The target was an OmpR/PhoB-type domain-containing protein from Chloroflexota, or possibly a single domain of it. Its binding site combined helical surface with neighboring loops, and the binder was a nanobody (VHH).

Target sequence: MPEAFQPGTSPAGRLVLDPLSRRVWVAGTEVNPALSVPQFRLLEALYNHRGSVVARQDLVVAVWGDEEATGVSEQALDALVRRLRDRLAGLDRSHDYLLTVRGYGLRLDNPPARS

Starting nanobody: QVQLVESGGGLVQVGGSLRLSCVVSGSISSLGTMGWYRQAPGKRREMVADIFSNGDTEYAGSVKGRFTISRDNAKKTSYLQMNNVKPEDTGVYYCRLGQLRNYWGQGTQVTVSS

Modelled complex:
Amino acid sequence: MPEAFQPGTSPAGRLVLDPLSRRVWVAGTEVNPALSVPQFRLLEALYNHRGSVVARQDLVVAVWGDEEATGVSEQALDALVRRLRDRLAGLDRSHDYLLTVRGYGLRLDNPPARS
Amino acid sequence: QVQLVESGGGLVQVGGSLRLSCVVSGSISSLGTMGWYRQAPGKRREMVADIFSNGDTEYAGSVKGRFTISRDNAKKTSYLQMNNVKPEDTGVYYCRLGQLRNYWGQGTQVTVSS
Repeated sequence: MPEAFQPGTSPAGRLVLDPLSRRVWVAGTEVNPALSVPQFRLLEALYNHRGSVVARQDLVVAVWGDEEATGVSEQALDALVRRLRDRLAGLDRSHDYLLTVRGYGLRLDNPPARS
Repeated sequence: QVQLVESGGGLVQVGGSLRLSCVVSGSISSLGTMGWYRQAPGKRREMVADIFSNGDTEYAGSVKGRFTISRDNAKKTSYLQMNNVKPEDTGVYYCRLGQLRNYWGQGTQVTVSS
């Protein structure tokens, strides 16, 4: 676990993202190989909103940028979400971190780290 | 565009107190996570404190119990109250806004002297 990046005694979420090193841990295991740039941007946007719903169009902007967002198909975002979900599930099969909120967007469901 | 402006840095004596402020300006639909990082000479920038949109806080172990982060969403401002400062707290303090992307301020110097 990357204890050097954690606040010493405070419970952290089961998923940890460090925006400086762009490293990610799930249930104490570092994601390796690293997430692709699009996967990281998607996860970071959700992580920064700590469980609030992020609209699909905002996620497209977060991943591909303002200028390219208008050309991104619905299928492109869905494929990226599926790939990110698979990466996270490979490290923690007990929890689905990416929740779809039908008609609105996605949110990160980041439970507390296990004792 | 989104700009972050820090204030409140300066010289403080060991054991003293200092309060940093960070005001977010520009067009932004939501604030997300607000935070403070610091960088001492010759070291990497490190997390100091984060305050999440739901009010939860996280602190680096080295500052827990001495520093308090807070936010005023109406003023788009975060605050870092630094109490009982130590020489190790010397560095440039950067505010961060974690939204769809990360936004950073230009930094404010805090120098702890005996």

Residues are numbered sequentially along each chain, not by an antibody scheme. The site comprised target E44, A45, Y47, N48, H49, D58, A62 and D66 in helices, and M1, E3, S10–G13, P19, L20, R50, G51 and V54 in loops. All structures and binding effects came from computation, not measurement. Each trial modified, and was compared with, the working design, meaning the best one so far. Substitutions always refer to the binder.

Trial 1 introduced F52M in CDR2, where the phenylalanine had rested against target R50. The binder bearing F52M was predicted to outperform the starting design, and it became the working design. M52 lay against the same arginine. A flexible methionine may have fitted that long side chain more comfortably in this pose, but the contacts showed no clear cause.

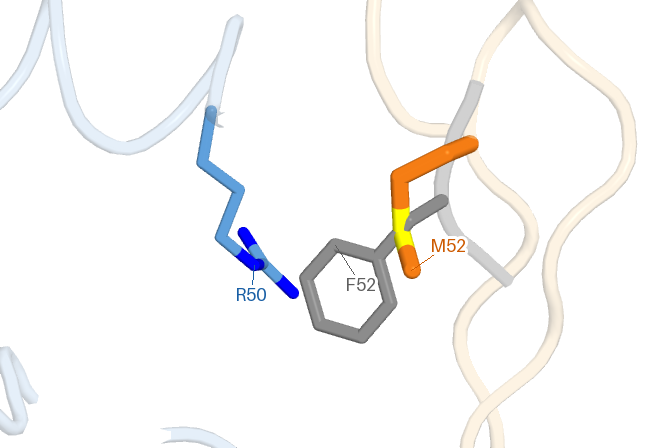
F52M is shown beside target R50, with the old side chain in gray, the new one in orange and target residues in blue. The close-ups each come from a single predicted structure, whose polar contacts are dashed; a bond that most other predictions lack is treated as absent in the text.

Trial 2 made Q99N in CDR3, shortening a residue whose backbone hydrogen-bonded to target N48. With Q99N installed, the nanobody was expected to be an inferior binder, and the substitution was set aside. The backbone bond survived, and binder N102 gained contact with target P19. However, N102 lost its hydrogen bond to target N48, binder E58 left target A12, and binder R96 approached the like-charged target R50. These indirect changes probably accounted for the cost.

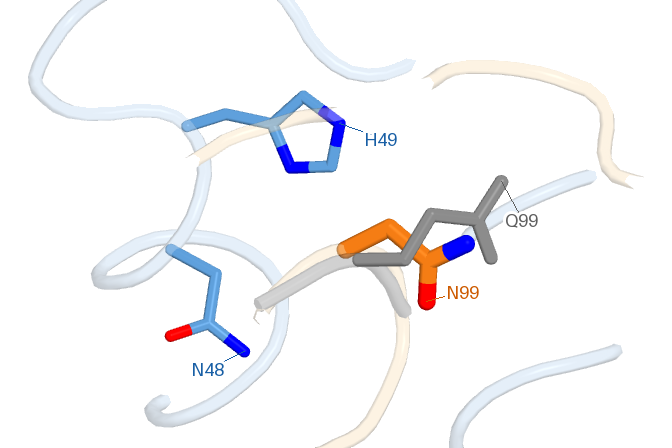
Q99N is shown with target N48 and H49.

Trial 3 combined E58G/L100F. Binder E58, in CDR2, had contacted target P11 and A12 and formed a salt bridge with R50, while L100, in CDR3, lay against target D58, V61 and A62. Modeling suggested that the pair greatly loosened binding, and it was rejected. No reliable pose emerged. Removing the salt bridge was a plausible liability, but this trial could not separate the two substitutions.

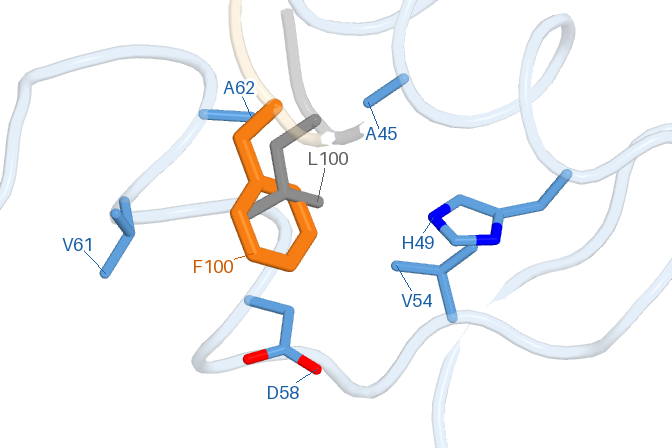
L100F is shown with target A45, H49, V54, D58, V61 and A62.

Trial 4 placed G98L/R101F in CDR3. G98 had only grazed target N48 and H49, and R101 had hydrogen-bonded to the backbone of target A62 while lying near the like-charged R41. Following these substitutions, the binder was predicted to bind far less tightly, and neither was kept. It could not be placed on the target with confidence. Any relief of charge repulsion may have been outweighed by loss of the arginine's hydrogen bond or by crowding at position 98.

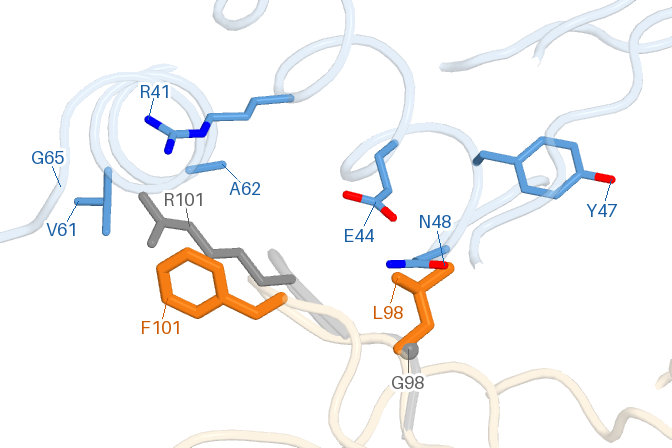
G98L/R101F is shown laid onto the earlier design's pose, with target R41, E44, Y47, N48, V61, A62 and G65.

Trial 5 rewrote consecutive CDR3 positions as G98R/Q99L/L100Q. The original residues had, respectively, brushed target N48 and H49, bonded through the backbone to N48, and covered D58, V61 and A62. Predicted binding was much looser, so the working design stood. The model again gave no dependable pose. A bulky residue in place of glycine and a polar amide on a largely nonpolar patch were both possible causes.

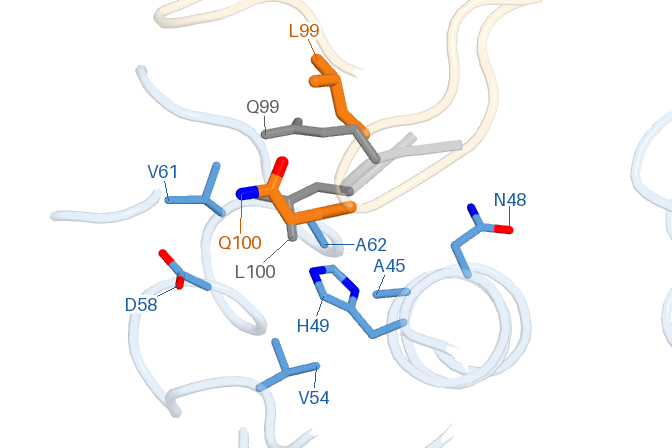
Q99L and L100Q are shown with target A45, N48, H49, V54, D58, V61 and A62.

Trial 6 paired Y59Q/G98L. Y59, in CDR2, had made no consistent target contact, and G98 sat at the edge of target N48 and H49. The binder bearing this pair underperformed the working design by a wide predicted margin and was discarded. Its pose was unresolved. Every variant replacing G98 had now fared this way, suggesting that the loop needed glycine's small size or backbone freedom, although that position was never changed alone.

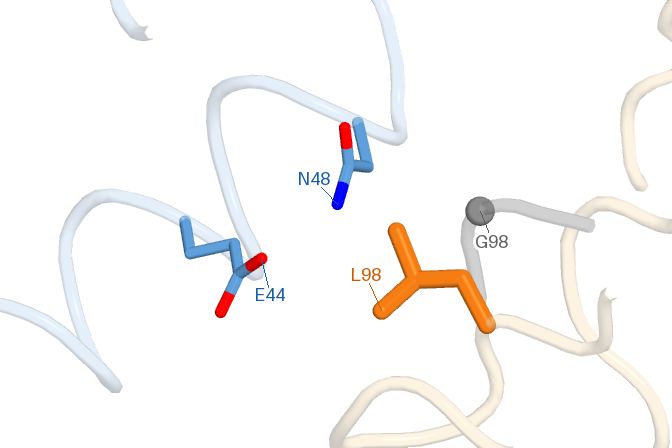
G98L is shown with target E44 and N48.

Trial 7 brought together Q99N/L100F, altering the residue whose backbone bonded to target N48 and the leucine on target D58, V61 and A62. With both installed, the nanobody was predicted to be a superior binder, and it became the working design, retaining F52M. The pose shifted, and F100 spread across target A45, H49, V54, D58 and A62. N99 kept the backbone bond to N48, while binder N102 lost its own bond to that residue. Since Q99N alone had been unfavorable, the ring's broader coverage was the likelier source of the gain, though the two substitutions may have depended on each other.

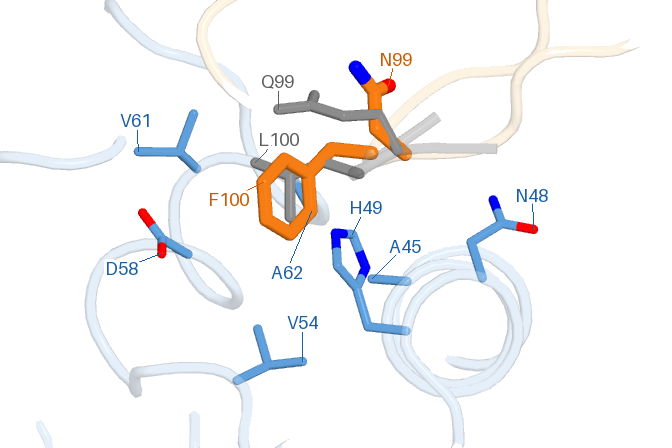
Q99N/L100F is shown with target A45, N48, H49, V54, D58, V61 and A62.

Trial 8 tested E58G alone, removing a glutamate that touched target A12 and formed a salt bridge with R50. The modeled complex indicated looser binding, and the glutamate was retained. G58 made only slight contact with target P11, and binder W104 lost contact with target P19. The result supported a useful role for an acidic side chain beside R50. The penalty was smaller than in trial 3, which had used a different background.

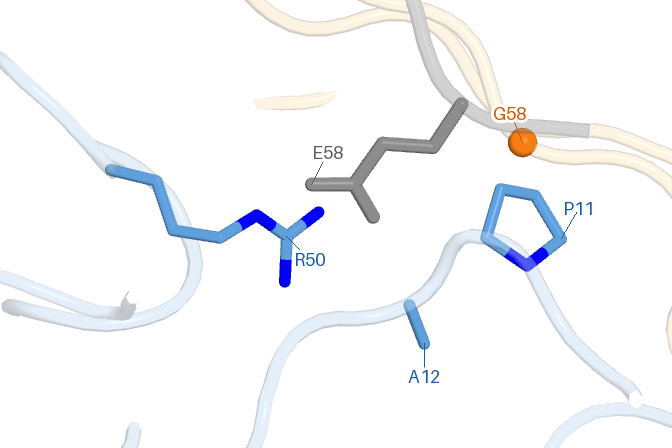
E58G is shown with target P11, A12 and R50.

Trial 9 introduced G32N in CDR1, at a glycine lightly touching target N48 and H49. Following G32N, the binder was expected to bind much less tightly, and the substitution was dropped. The nanobody moved, leaving N32 without a persistent contact. Binder S30 lost its hydrogen bond to target H49, binder T33 its backbone pairing with target N48, and binder D50 its salt bridge with target R50. Binder R101 also neared the like-charged target R41. The glycine had probably allowed CDR1 to approach closely enough for its neighbors to bond.

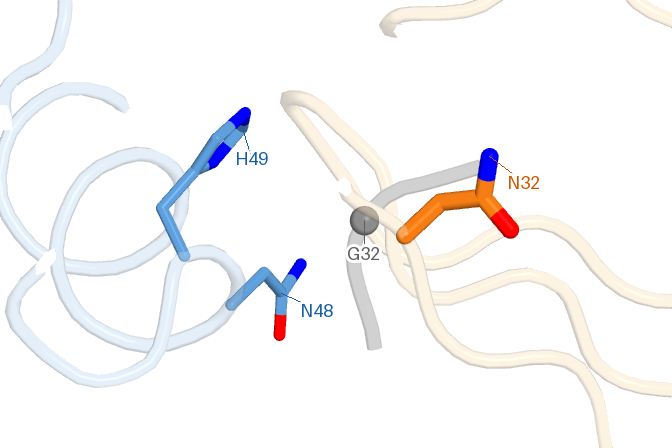
G32N is shown with target N48 and H49.

Trial 10 combined Y59N/R96K/F100Y. Y59 had skimmed target S10, R96 in CDR3 had contacted P19 and hydrogen-bonded to N48, and F100 had covered the patch around V54. The prediction was for weaker binding, and none of the three was carried forward. N59 had no lasting contact, and K96 stayed on P19 but lost the bond to N48, although binder N102 regained one. Y100 added a hydrogen bond to target D58 but no longer contacted V54. The new polar contacts apparently did not repay these losses, but no single substitution could be blamed.

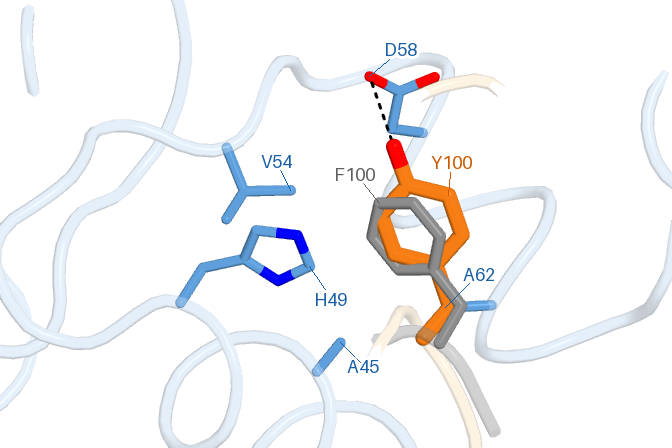
F100Y is shown with target A45, H49, V54, D58 and A62.

Trial 11 made Y59W, enlarging the aromatic residue that skimmed target S10. The binder bearing Y59W performed about like the working design in the predictions and did not replace it. In a shifted pose, W59 rested on target P11, while binder W104 left target P19 and binder R44 approached the like-charged target R23. The new contact may simply have been offset by these changes.

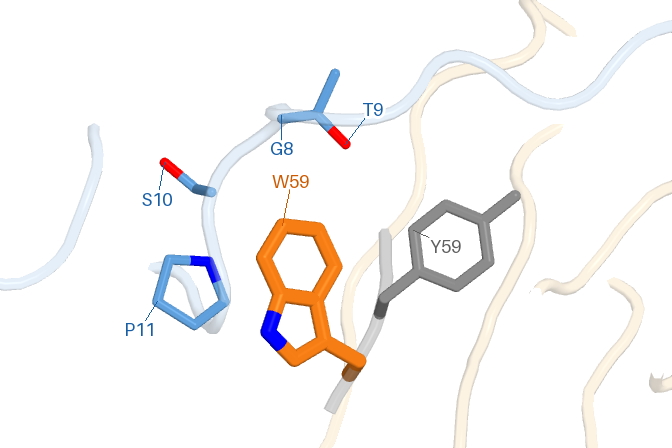
Y59W is shown with target G8, T9, S10 and P11.

Trial 12 introduced T33V/M52F/S53N. T33, in CDR1, had lain against target N48, paired with it backbone to backbone and made a further hydrogen bond to its backbone. In CDR2, M52 had contacted target R50, and S53 had grazed target S52. With these installed, the nanobody was expected to be a better binder, and it became the working design, reversing the substitution from trial 1.

The pose shifted again. V33 kept the backbone pairing and packing with N48 but not the additional bond, F52 reached target Y47 as well as R50, and N53 made no stable contact. The salt bridge from binder D50 to target R50 was lost, as was the contact of binder W104 with target P19. The ring's wider reach may have helped in this pose, but none of the substitutions was isolated.

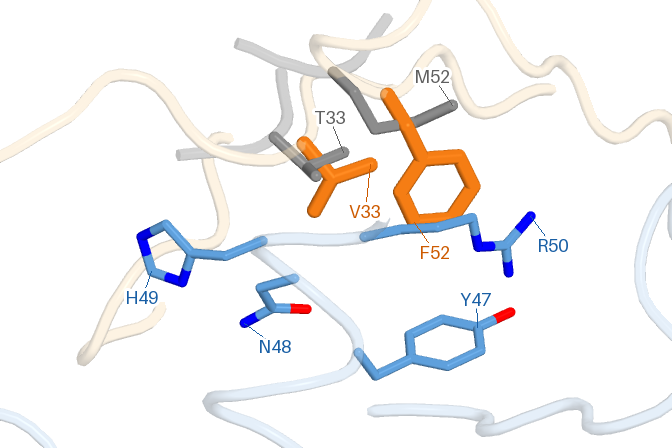
T33V and M52F are shown with target Y47, N48, H49 and R50.

Trial 13 paired N54D/N99Q. N54, in CDR2, had lightly touched target R50 and G51, and N99 bonded through its backbone to N48. The model suggested that the pair loosened binding, and it was not adopted. D54 remained marginal, forming no salt bridge with R50, and Q99 preserved the backbone bond. Binder M47 gained contact with target T9. These contacts did not explain the decline.

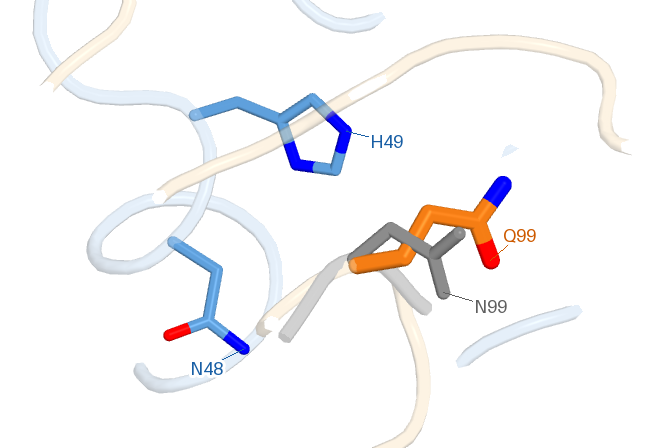
N99Q is shown with target N48 and H49.

Trial 14 tested N54Q, lengthening the amide at the fringe of target R50 and G51. Following N54Q, the binder was predicted to bind about as tightly as the working design, which was kept. Q54 lay against G51 and hydrogen-bonded to its backbone. Such a peripheral bond may have gained little over bonding to water.

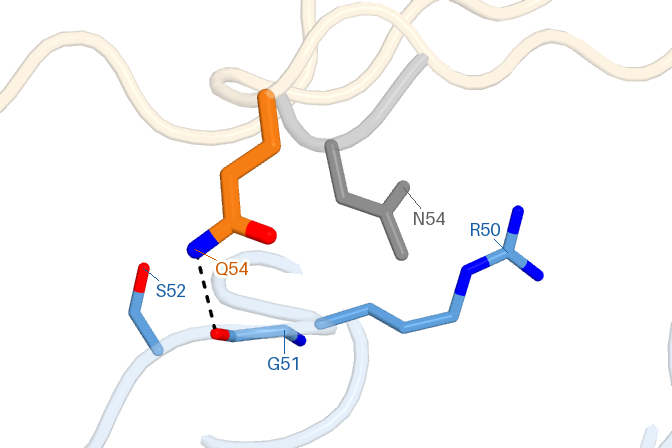
N54Q is shown with target R50, G51 and S52.

Trial 15 introduced N99K at the CDR3 residue whose backbone bonded to target N48. Computed binding was looser, and the asparagine stayed. K99 maintained the backbone bond, but binder S30 lost its hydrogen bond to target H49. As in trial 2, the side chain at position 99 seemed to act through its effect on other contacts.

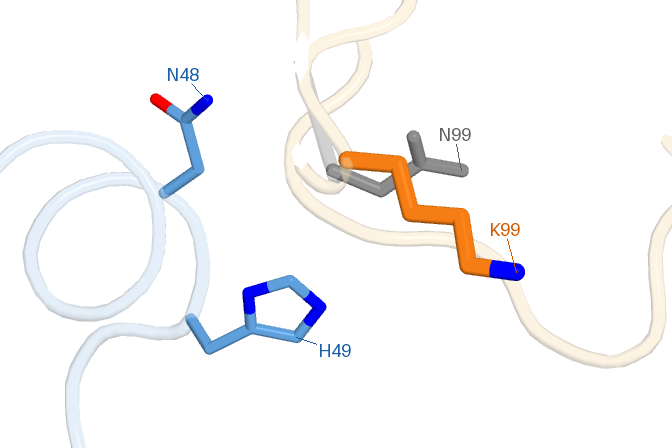
N99K is shown with target N48 and H49.

Trial 16 made T57F in CDR2, where the threonine had only brushed target A12. The binder bearing T57F was predicted to perform much like the working design and was not taken forward. F57 found no consistent partner, so its added nonpolar surface presumably went unused.

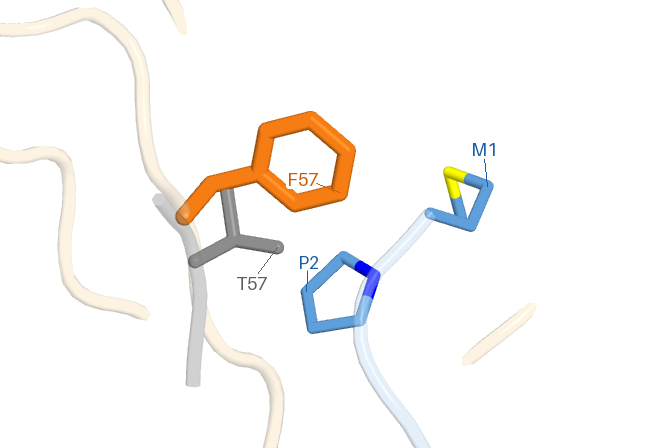
T57F is shown with target M1 and P2.

The best design overall came from trial 12 and differed from the start by T33V/S53N/Q99N/L100F. Its predicted binding was far better than that of the starting nanobody, and its interface was modeled with confidence.

Final nanobody: QVQLVESGGGLVQVGGSLRLSCVVSGSISSLGVMGWYRQAPGKRREMVADIFNNGDTEYAGSVKGRFTISRDNAKKTSYLQMNNVKPEDTGVYYCRLGNFRNYWGQGTQVTVSS

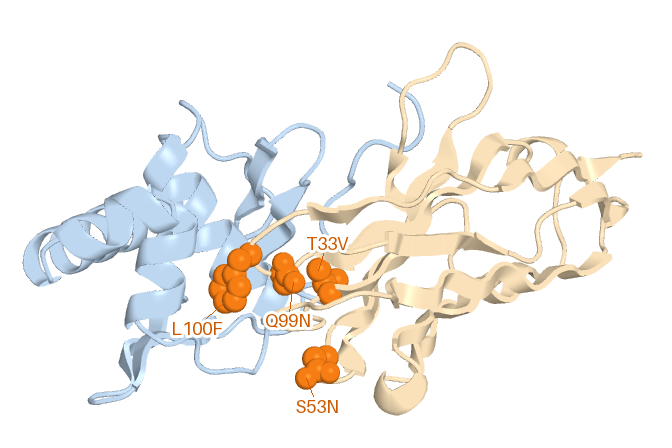
The whole final complex is shown with the target in pale blue, the binder in pale orange and side chains differing from the start as orange spheres.

Overall, the predictions favored a binder built around target N48, H49 and R50. N48 was held by the backbones of binder V33 and N99 and by a hydrogen bond from R96, while binder S30 bonded to H49. Target R50 suited acidic partners, binder D56 and E58, together with a nonpolar side chain at position 52, finally a phenylalanine that also reached Y47. The target patch formed by A45, H49, V54, D58 and A62 favored phenylalanine at binder position 100, in combination with N99. Binder Y37, R45 and W104 covered target L20, and binder N102 and S62 hydrogen-bonded to target E44 and E3, respectively, although these positions were not varied.

The predictions argued against replacing binder G32, removing the E58 side chain or placing lysine at position 99. Variants tested only in combination also cautioned against a large residue at position 98 or a more polar one at position 100. Added bulk or hydrogen bonding at the peripheral binder positions 54, 57 and 59 brought no clear predicted benefit.